# Nanobody mutants against an Anaerococcus SH3 domain-containing protein

The target was an SH3 domain-containing protein from Anaerococcus, possibly just one domain of it.

Target sequence: MTYNPQHIEIKENKKSKYIDEEVQINGLYETIEDAKMYSKADDSTAFDSLDKGSVVTILEEAEKGFVRVDYNGNQAYVKVSLLKGI

Starting nanobody, numbered sequentially along the chain: QVQLVESGGGLVQPGGSLRLSCAASGSISEYTLNGWYRQAPGKQRELVAHILTDGRTYYADSVKGRFTISRDNAKNTVYLQMNSLKPEDTAVYYCNEQDLYLVGGQYFLGSGGTSWGQGTQVTVSS

Modelled complex:
Amino acid sequence: MTYNPQHIEIKENKKSKYIDEEVQINGLYETIEDAKMYSKADDSTAFDSLDKGSVVTILEEAEKGFVRVDYNGNQAYVKVSLLKGI
Amino acid sequence: QVQLVESGGGLVQPGGSLRLSCAASGSISEYTLNGWYRQAPGKQRELVAHILTDGRTYYADSVKGRFTISRDNAKNTVYLQMNSLKPEDTAVYYCNEQDLYLVGGQYFLGSGGTSWGQGTQVTVSS
């Protein structure tokens, strides 16, 4: 279930940072700089780019610091280090 | 479940202004990410601007300083004020709304998903 409109835990405001801990599946993230889009979790497969400030939804974690994301119906891999949760 | 209706498009001369509206009805979400996108013939749809319920905004570099996204909560309407229009701004403009929920300071895509409007044509031509 799940939906908690405004009751966020305020308890931990030590916050954090953008690459805090675990990747949150289905969470909204924003690119902190221009980020390449890859067709696989592999540096050699870049095919496009997201501008800084693009909002994506993380669909799953992948190897080598990649995550698979959805961007407006398009799926791709991006480096998780270039994303911050929003 | 939410329906979005765009209005305000039209033909305008370079340097002119238009104000697009995106009115939402139906199941109104407490948290949303609302965006304006545009698509010119033969090009991919691109993000123009978006606004979160908490007020954060983003603008594509090509429109910064000329376009302003805003939200009127009383009318459940998101606006795109477009000033200093250029021929390059000619496109079909679409609004969308992502239904969100908030847990631990993190927004997540809600069960309502994303809804899109039908699009409104903006033509900037002398």
């Amino acid at each position: 279930m799940t939906y908690n409109p405004q009751h966020i835990e305020i308890k931990e405001n030590k916050k954090s940072k953008y690459i805090d801990e675990e990747v949150q599946i289905n969470g909204l993230y924003e690119t902190i700089e221009d980020a390449k889009m890859y067709s696989k979790a592999d540096d050699s497969t870049a095919f496009d780019s997201l501008d800084k400030g693009s909002v994506v939804t993380i669909l799953e974690e992948a190897e080598k610091g990649f995550v698979r994301v959805d961007y407006n119906g398009n799926q791709a891999y991006v480096k998780v280090s270039l994303l911050k949760g929003i | 479940q939410v329906q979005l209706v765009e209005s305000g498009g039209g033909l305008v001369q370079p340097g002119g202004s238009l104000r697009l509206s995106c009115a939402a009805s139906g199941s109104i979400s407490e948290y949303t990410l609302n965006g304006w996108y545009r698509q010119a013939p033969g090009k991919q749809r691109e993000l123009v601007a978006h606004i979160l319920t908490d007020g954060r905004t983003y603008y594509a570099d090509s429109v910064k300083g000329r376009f302003t996204i805003s939200r009127d909560n009383a009318k459940n309407t998101v606006y795109l004020q477009m000033n200093s229009l250029k021929p390059e701004d000619t496109a079909v403009y679409y609004c969308n709304e992502q239904d969100l929920y908030l847990v631990g300071g993190q927004y997540f895509l809600g069960s309502g998903g994303t809804s899109w409007g039908q699009g409104t044509q903006v033509t900037v031509s002398s």

Every structure and outcome here is a computed view of the interface, not something measured in a lab.

## The CDR3 backbone and its surroundings

Let's begin with E30->D + R56->P + Y107->S. In the binder, E30 had no steady contact, R56 grazed target I86, and Y107 lay against target L28 and I86 while hydrogen-bonding to both, backbone to backbone. The mutant's predicted association was disfavored relative to the running best, our starting design. S107 kept the backbone bonds and added a bond to I86, but the packing vanished, as did binder Q106's bond to I86. Serine may have covered these hydrophobic residues too poorly, though the proline could also have cost something.

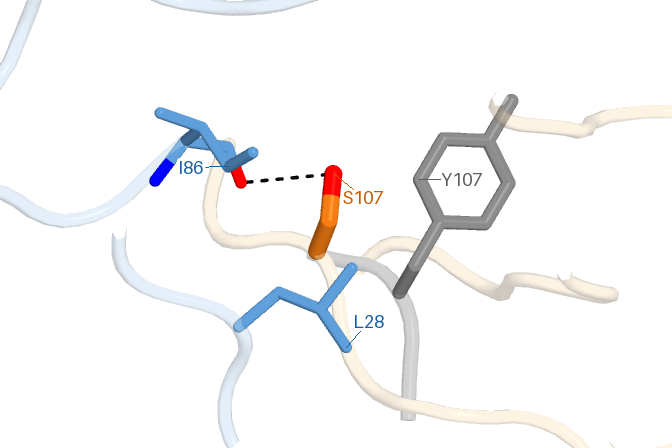
Y107->S beside target L28 and I86, with the old side chain gray, the new one orange and the target's residues blue. Each close-up shows one of several predicted models, with close polar atoms joined by dashes; the discussion ignores those that don't recur across predictions.

Next came Y31->D + L33->G + F108->L. Binder Y31 had no regular partner, L33 rested on target V55, and F108 spread over target Q24, N26 and G27. The predicted affinity trailed that of the running best. The pose shifted, G33 lost V55, and L108 no longer reached Q24. Shrinking two contacting side chains together probably left too little surface buried.

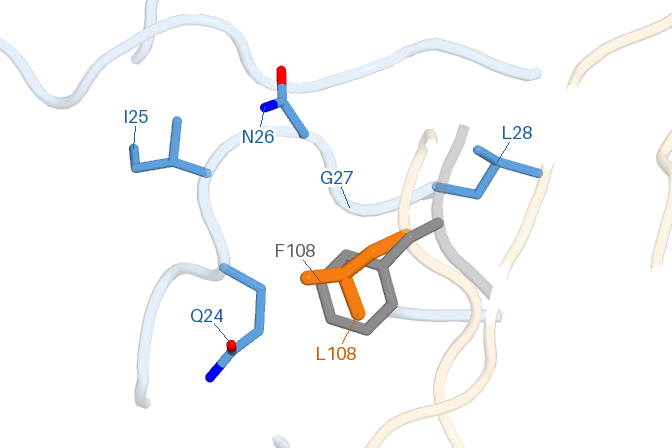
F108->L beside target Q24 through L28.

Now consider E30->D + Y58->R + Q106->I. Binder E30 was off the interface, while Y58 sat against target G53 and hydrogen-bonded to the backbone of target K52. Q106 lay against target G85 and bonded to the backbone of target L28 and I86. This mutant was predicted to bind less tightly than the running best. R58 found a salt bridge to the target's own E30, but I106 merely brushed target Q24. Isoleucine cannot replace glutamine's side-chain hydrogen bonds, and that loss may have outweighed the bridge.

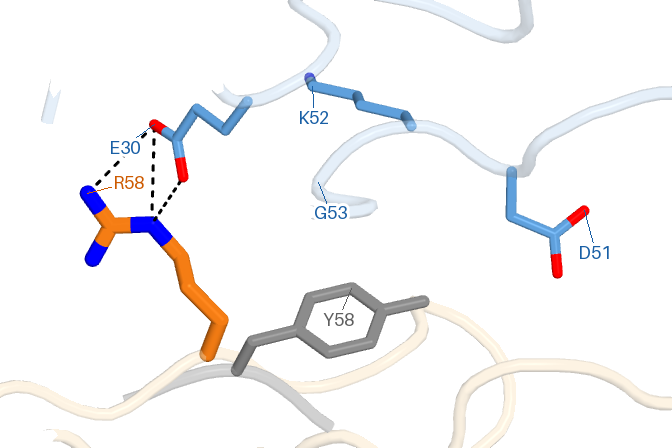
Y58->R with target E30, D51, K52 and G53.

In R56->F + G105->Y + L109->F, binder R56 and G105 had only skimmed target I86, and L109 had paired its backbone with target N26. What these mutations did, in the prediction, was reduce binding sharply. The complex could not be placed reliably, so contacts offered no explanation. Glycine permits unusual backbone angles, and losing it might have distorted CDR3.

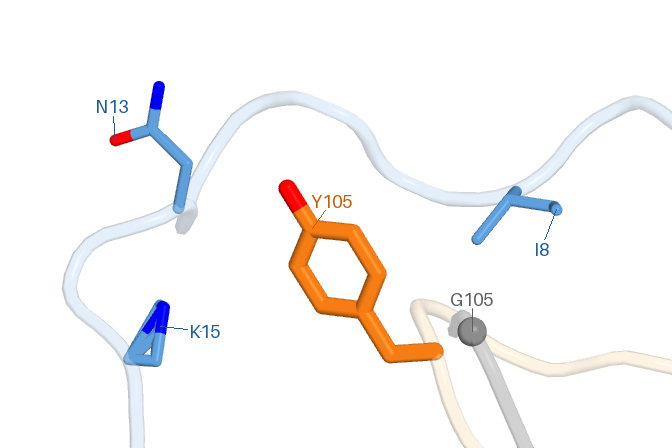
G105->Y, laid onto the earlier design's pose, with target I8, N13 and K15.

L102->R + Q106->F changed a binder leucine with no steady contact and the glutamine that bonded to the target backbone. The computed verdict was that the pair destabilized binding. R102 found no partner, and F106 leaned on target Q24 without making the old hydrogen bonds. Again, I would suspect the missing amide.

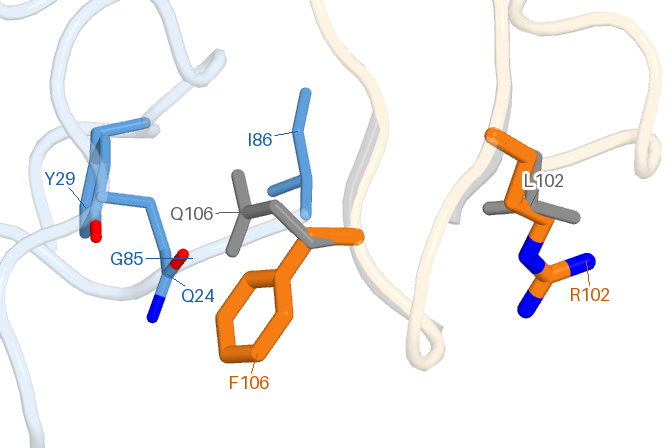
L102->R + Q106->F with target Q24, Y29, G85 and I86, the old binder laid onto the new pose.

R56->Y + Q106->L + F108->Q replaced the binder's light touch on target I86, that same amide, and the ring over target Q24, N26 and G27. Computationally, this mutant bound far less favorably than the running best. No dependable pose emerged. Making a polar site greasy and a greasy site polar plausibly mismatched both.

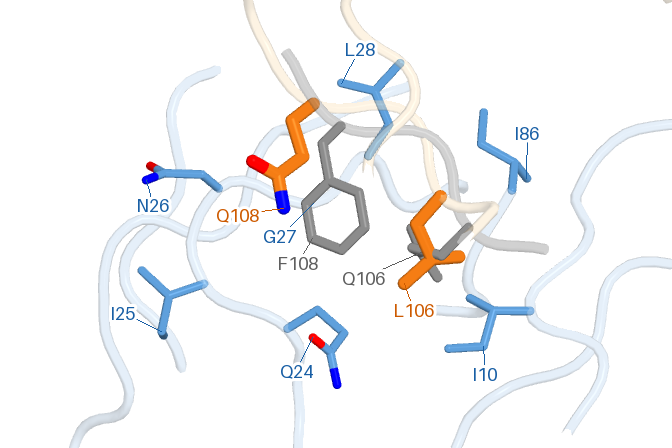
Q106->L + F108->Q with target I10, Q24 through L28, and I86.

## Position 50 and the rim of the interface

H50->Y was a single mutation in CDR2, where the histidine rested on target V55. Its predicted association was on par with the running best, which stayed in place. In a shifted pose, Y50 kept V55 and hydrogen-bonded to target E30. Tyrosine's hydroxyl could evidently reach the carboxylate, but that brought no clear gain here.

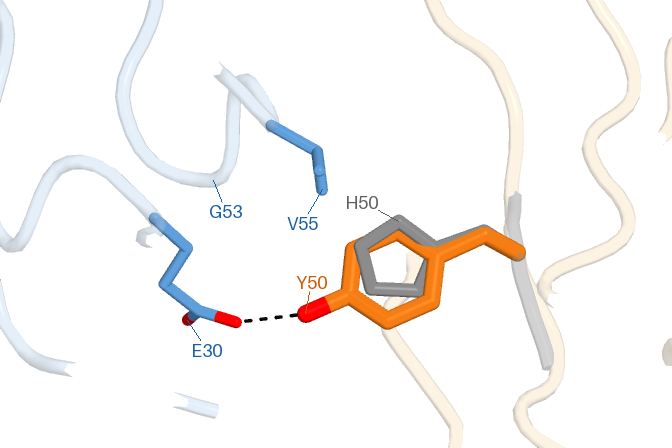
H50->Y with target E30, G53 and V55, the old binder laid onto the new pose.

With E30->S + V103->I + Q106->F, the first two binder positions had no lasting contacts, while Q106 had held the backbone of target L28 and I86. The predicted affinity fell far below that of the running best, and the binding arrangement was uncertain. Losing Q106 was the obvious suspect, but the earlier F106 mutant had suffered less, so the accompanying mutations probably mattered too.

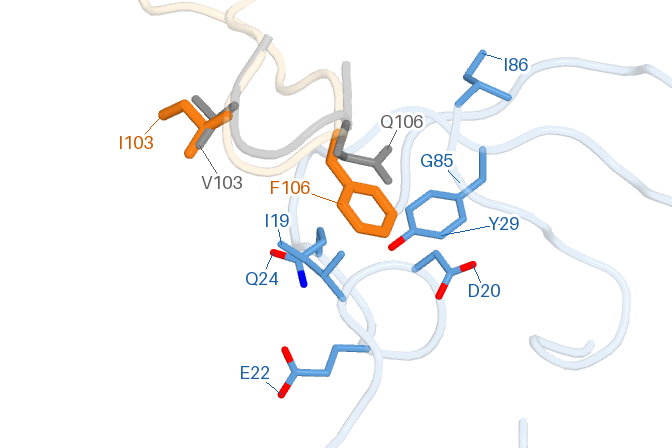
V103->I + Q106->F with target I19, D20, E22, Q24, Y29, G85 and I86.

Y31->H + Q98->N involved binder Y31, with no steady partner, and Q98, which just grazed target L28. This mutant was expected to bind much less tightly than the running best. It had no trustworthy pose, and such sparse starting contacts did not explain the drop. Perhaps one of these residues helped shape the binder's loops.

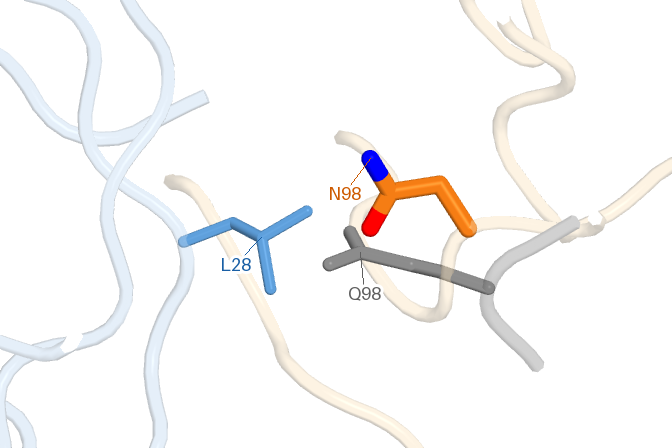
Q98->N, laid onto the earlier design's pose, beside target L28.

## CDR3 together with the CDR2 face

That brings us to V103->S + L109->Y. Binder V103 made no steady contact, and L109 paired its backbone with target N26. The predicted effect was to boost binding, and this became the running best. Y109 kept the pairing and added a second hydrogen bond to N26 through its backbone, while S103 stayed unengaged. As the pose shifted, binder R56 settled against target I86, and Q106 gained target Y29 but lost G85 and its bond to I86. Binder D61 also drew near the like-charged target D51. Better seating along N26 may explain the gain, though neither mutation was tried alone.

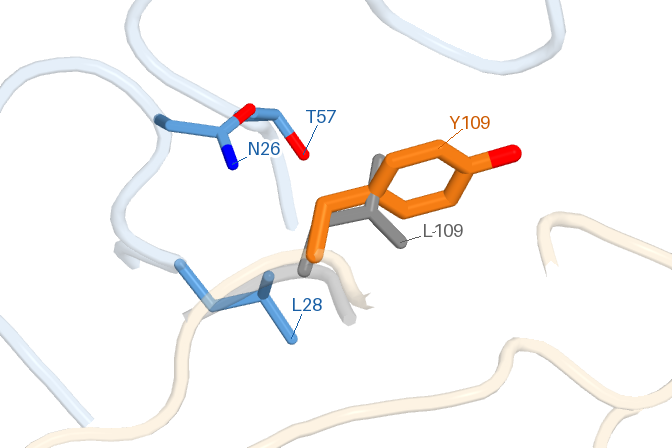
L109->Y with target N26, L28 and T57.

On that new background came E30->R + Y58->K + Q98->I. Of these binder residues, only Y58 had a steady contact, with target G53. The computed verdict was neutral for binding, so the mutations were not kept. K58 lay along target G53 and S54 and bonded to the backbone of target K52, while R30 and I98 found no partners. Lysine's long chain apparently stood in adequately for the ring.

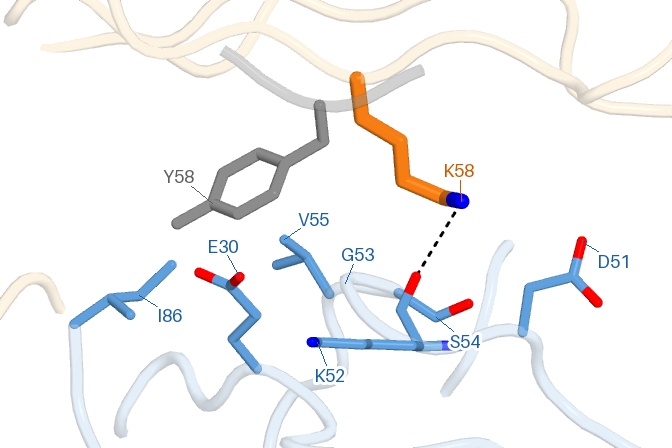
Y58->K with target E30, D51 through V55, and I86.

Y58->L + F108->T removed two binder rings, one on target G53 and the other across target Q24, N26 and G27. Computationally, the mutant bound much worse than the running best, and its placement was unreliable. Small, branched threonine seemed a poor substitute for a flat ring over a glycine, though L58 could have shared the blame.

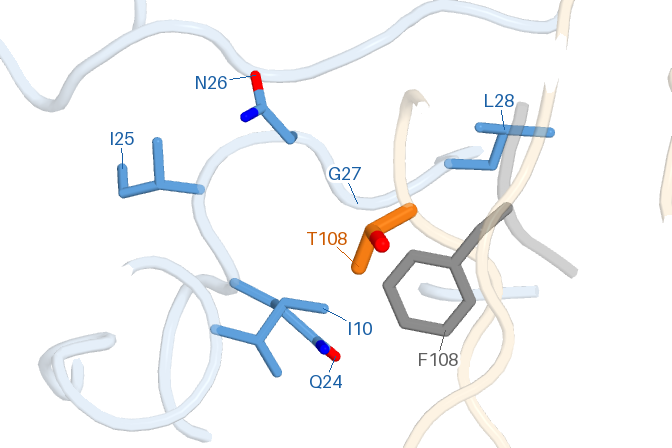
Y58->L + F108->T, shown at position 108 with target I10 and Q24 through L28.

Then came Q106->N + Y107->R + Y109->V. Binder Q106 touched target Q24 and Y29 and bonded to the L28 backbone. Y107 paired with and covered target L28 and I86, and Y109 bonded to target N26. The predicted association was strongly disfavored relative to the running best, with no credible pose. Shortening the amide's reach while removing both rings may have unseated the whole segment.

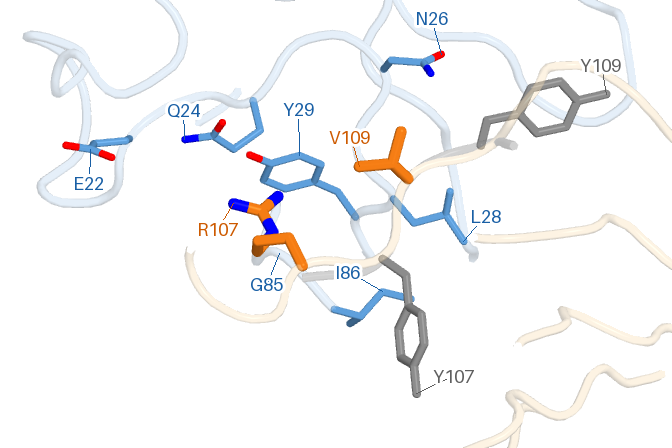
Y107->R + Y109->V, laid onto the earlier design's pose, with target E22, Q24, N26, L28, Y29, G85 and I86.

E30->S + Y58->F + Q106->F changed the binder's unengaged E30, its ring on target G53, and its amide bond to target L28. The predicted affinity trailed far behind the running best. In a shifted pose, F58 touched target K52 and G53, and Y109 gained target L28 and T57. But F106 kept only target Q24, Y107 lost its backbone bond to target I86, and binder Y37 left target N72. Extra packing apparently could not make up for these losses.

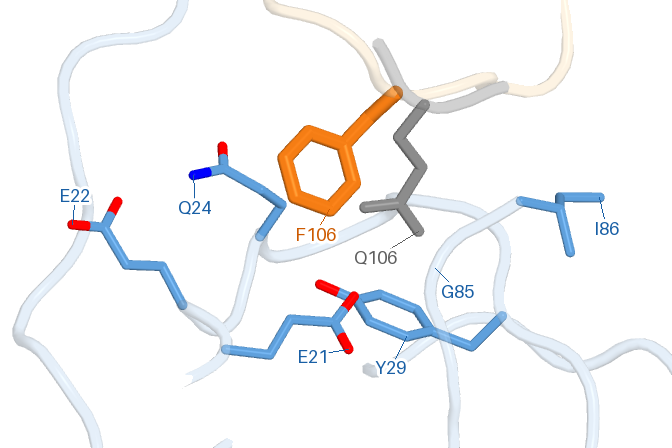
Q106->F with target E21, E22, Q24, Y29, G85 and I86, the old binder laid onto the new pose.

H50->Y + Y58->K + Q98->I recombined mutations we have already met. Binder H50 rested on target V55, Y58 on target G53, and Q98 had no steady partner. This mutant was predicted to bind more tightly than the running best, and it took over that role. Y50 kept V55 and hydrogen-bonded to target E30, K58 formed a salt bridge with the same glutamate, and I98 brushed V55. The pose moved, bringing binder Y109 onto target T57 and L52 onto target I86, while Y107 lost its packing against target L28.

All three mutations had appeared in neutral mutants, so the gain may have come from Y50 and K58 engaging one carboxylate together. The absence of binder R30 and the different backgrounds leave that uncertain.

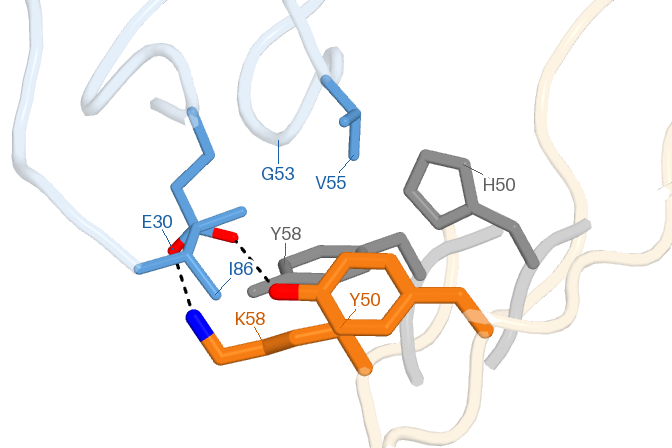
H50->Y + Y58->K with target E30, G53, V55 and I86.

## The side chains of CDR3

L100->V shortened a binder side chain resting on target L28. What it did, by prediction, was strengthen binding, and it was carried forward as the running best. V100 still touched L28, while binder L33 and Y50 replaced L52 against target I86. This mutation stood alone, so it earned the credit. One carbon fewer may have let the neighboring surfaces settle together.

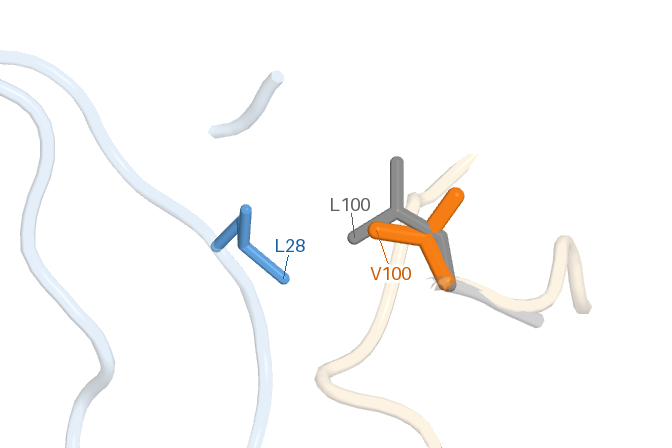
L100->V beside target L28.

F108->W enlarged the binder ring lying over target Q24, N26 and G27. The computed verdict was strongly destabilizing for binding. Yet W108 kept all three contacts and added target I25, so the contacts did not explain the result. The larger ring may have strained the loop or fitted awkwardly.

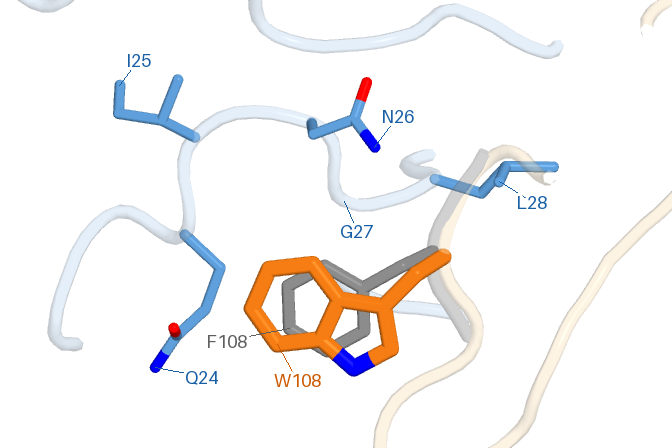
F108->W beside target Q24 through L28.

In K58->H + V100->L + Q106->I, binder K58 had bridged to target E30 and V100 had touched target L28. Q106 had lain against target Q24 and G85 while bonding to the L28 backbone. Computationally, this mutant bound far less favorably than the running best. H58 touched target G53 without a salt bridge, and I106 retained only Q24. L100 still met L28, but binder L33 and Y50 left target I86. Losing two polar anchors while undoing the valine mutation probably compounded the damage.

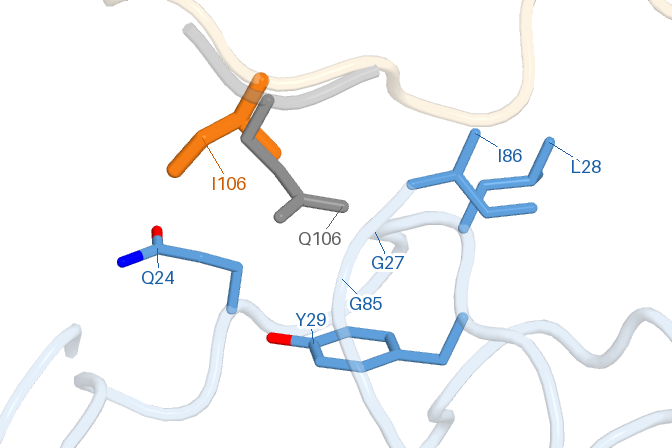
Q106->I with target Q24, G27, L28, Y29, G85 and I86.

Y107->I + Y109->T replaced two binder tyrosines. Y107 paired with the backbone of target L28 and I86 and covered I86, while Y109 bonded to target N26 and rested on target T57. The predicted association was heavily disfavored relative to the running best. I107 touched both L28 and I86 but lost the backbone bond to I86. T109 kept the N26 bonds and traded packing on T57 for a hydrogen bond. The rings may have supplied coverage and backbone positioning that these smaller side chains could not.

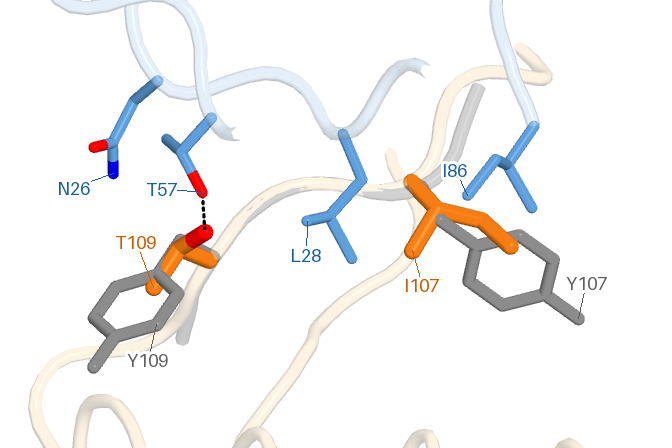
Y107->I + Y109->T with target N26, L28, T57 and I86.

## What this target wants

The overall best carried H50->Y + Y58->K + Q98->I + L100->V + V103->S + L109->Y. It was predicted to bind far better than the start, with a confidently modelled interface.

Final sequence: QVQLVESGGGLVQPGGSLRLSCAASGSISEYTLNGWYRQAPGKQRELVAYILTDGRTKYADSVKGRFTISRDNAKNTVYLQMNSLKPEDTAVYYCNEIDVYLSGGQYFYGSGGTSWGQGTQVTVSS

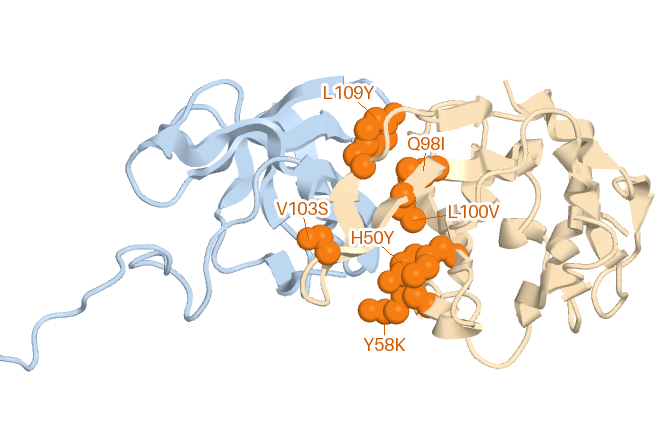
The final complex, with the target pale blue, the binder pale orange, and side chains that differ from the start as orange spheres.

The predictions favored a CDR3 that paired its backbone with target N26, L28 and I86, with tyrosines at binder positions 107 and 109 covering target I86 and T57. At 108 they favored phenylalanine across target Q24, N26 and G27. At 106 they favored glutamine, bonded to the target L28 backbone. Every mutant replacing it fared worse, although each carried other mutations too.

Around that segment, the predictions favored compact hydrophobic side chains on target L28, with valine preferred to leucine at binder position 100 and isoleucine accepted at 98. Binder L33, Y50 and R56 gathered around target I86. Target E30 was best met by a hydrogen-bond donor and a positive charge together, binder Y50 and K58. The framework added contacts with target D48, Y71 and N72, though binder E46 remained near the like-charged target D51.

The predictions argued against a hydrophobic residue at binder position 106, tryptophan at 108, and combinations that stripped the rings from 107 through 109. They also gave us no reason to trust added contacts for their own sake: a shorter side chain at 100 improved predicted binding, while a larger one at 108 touched more of the target and fared far worse.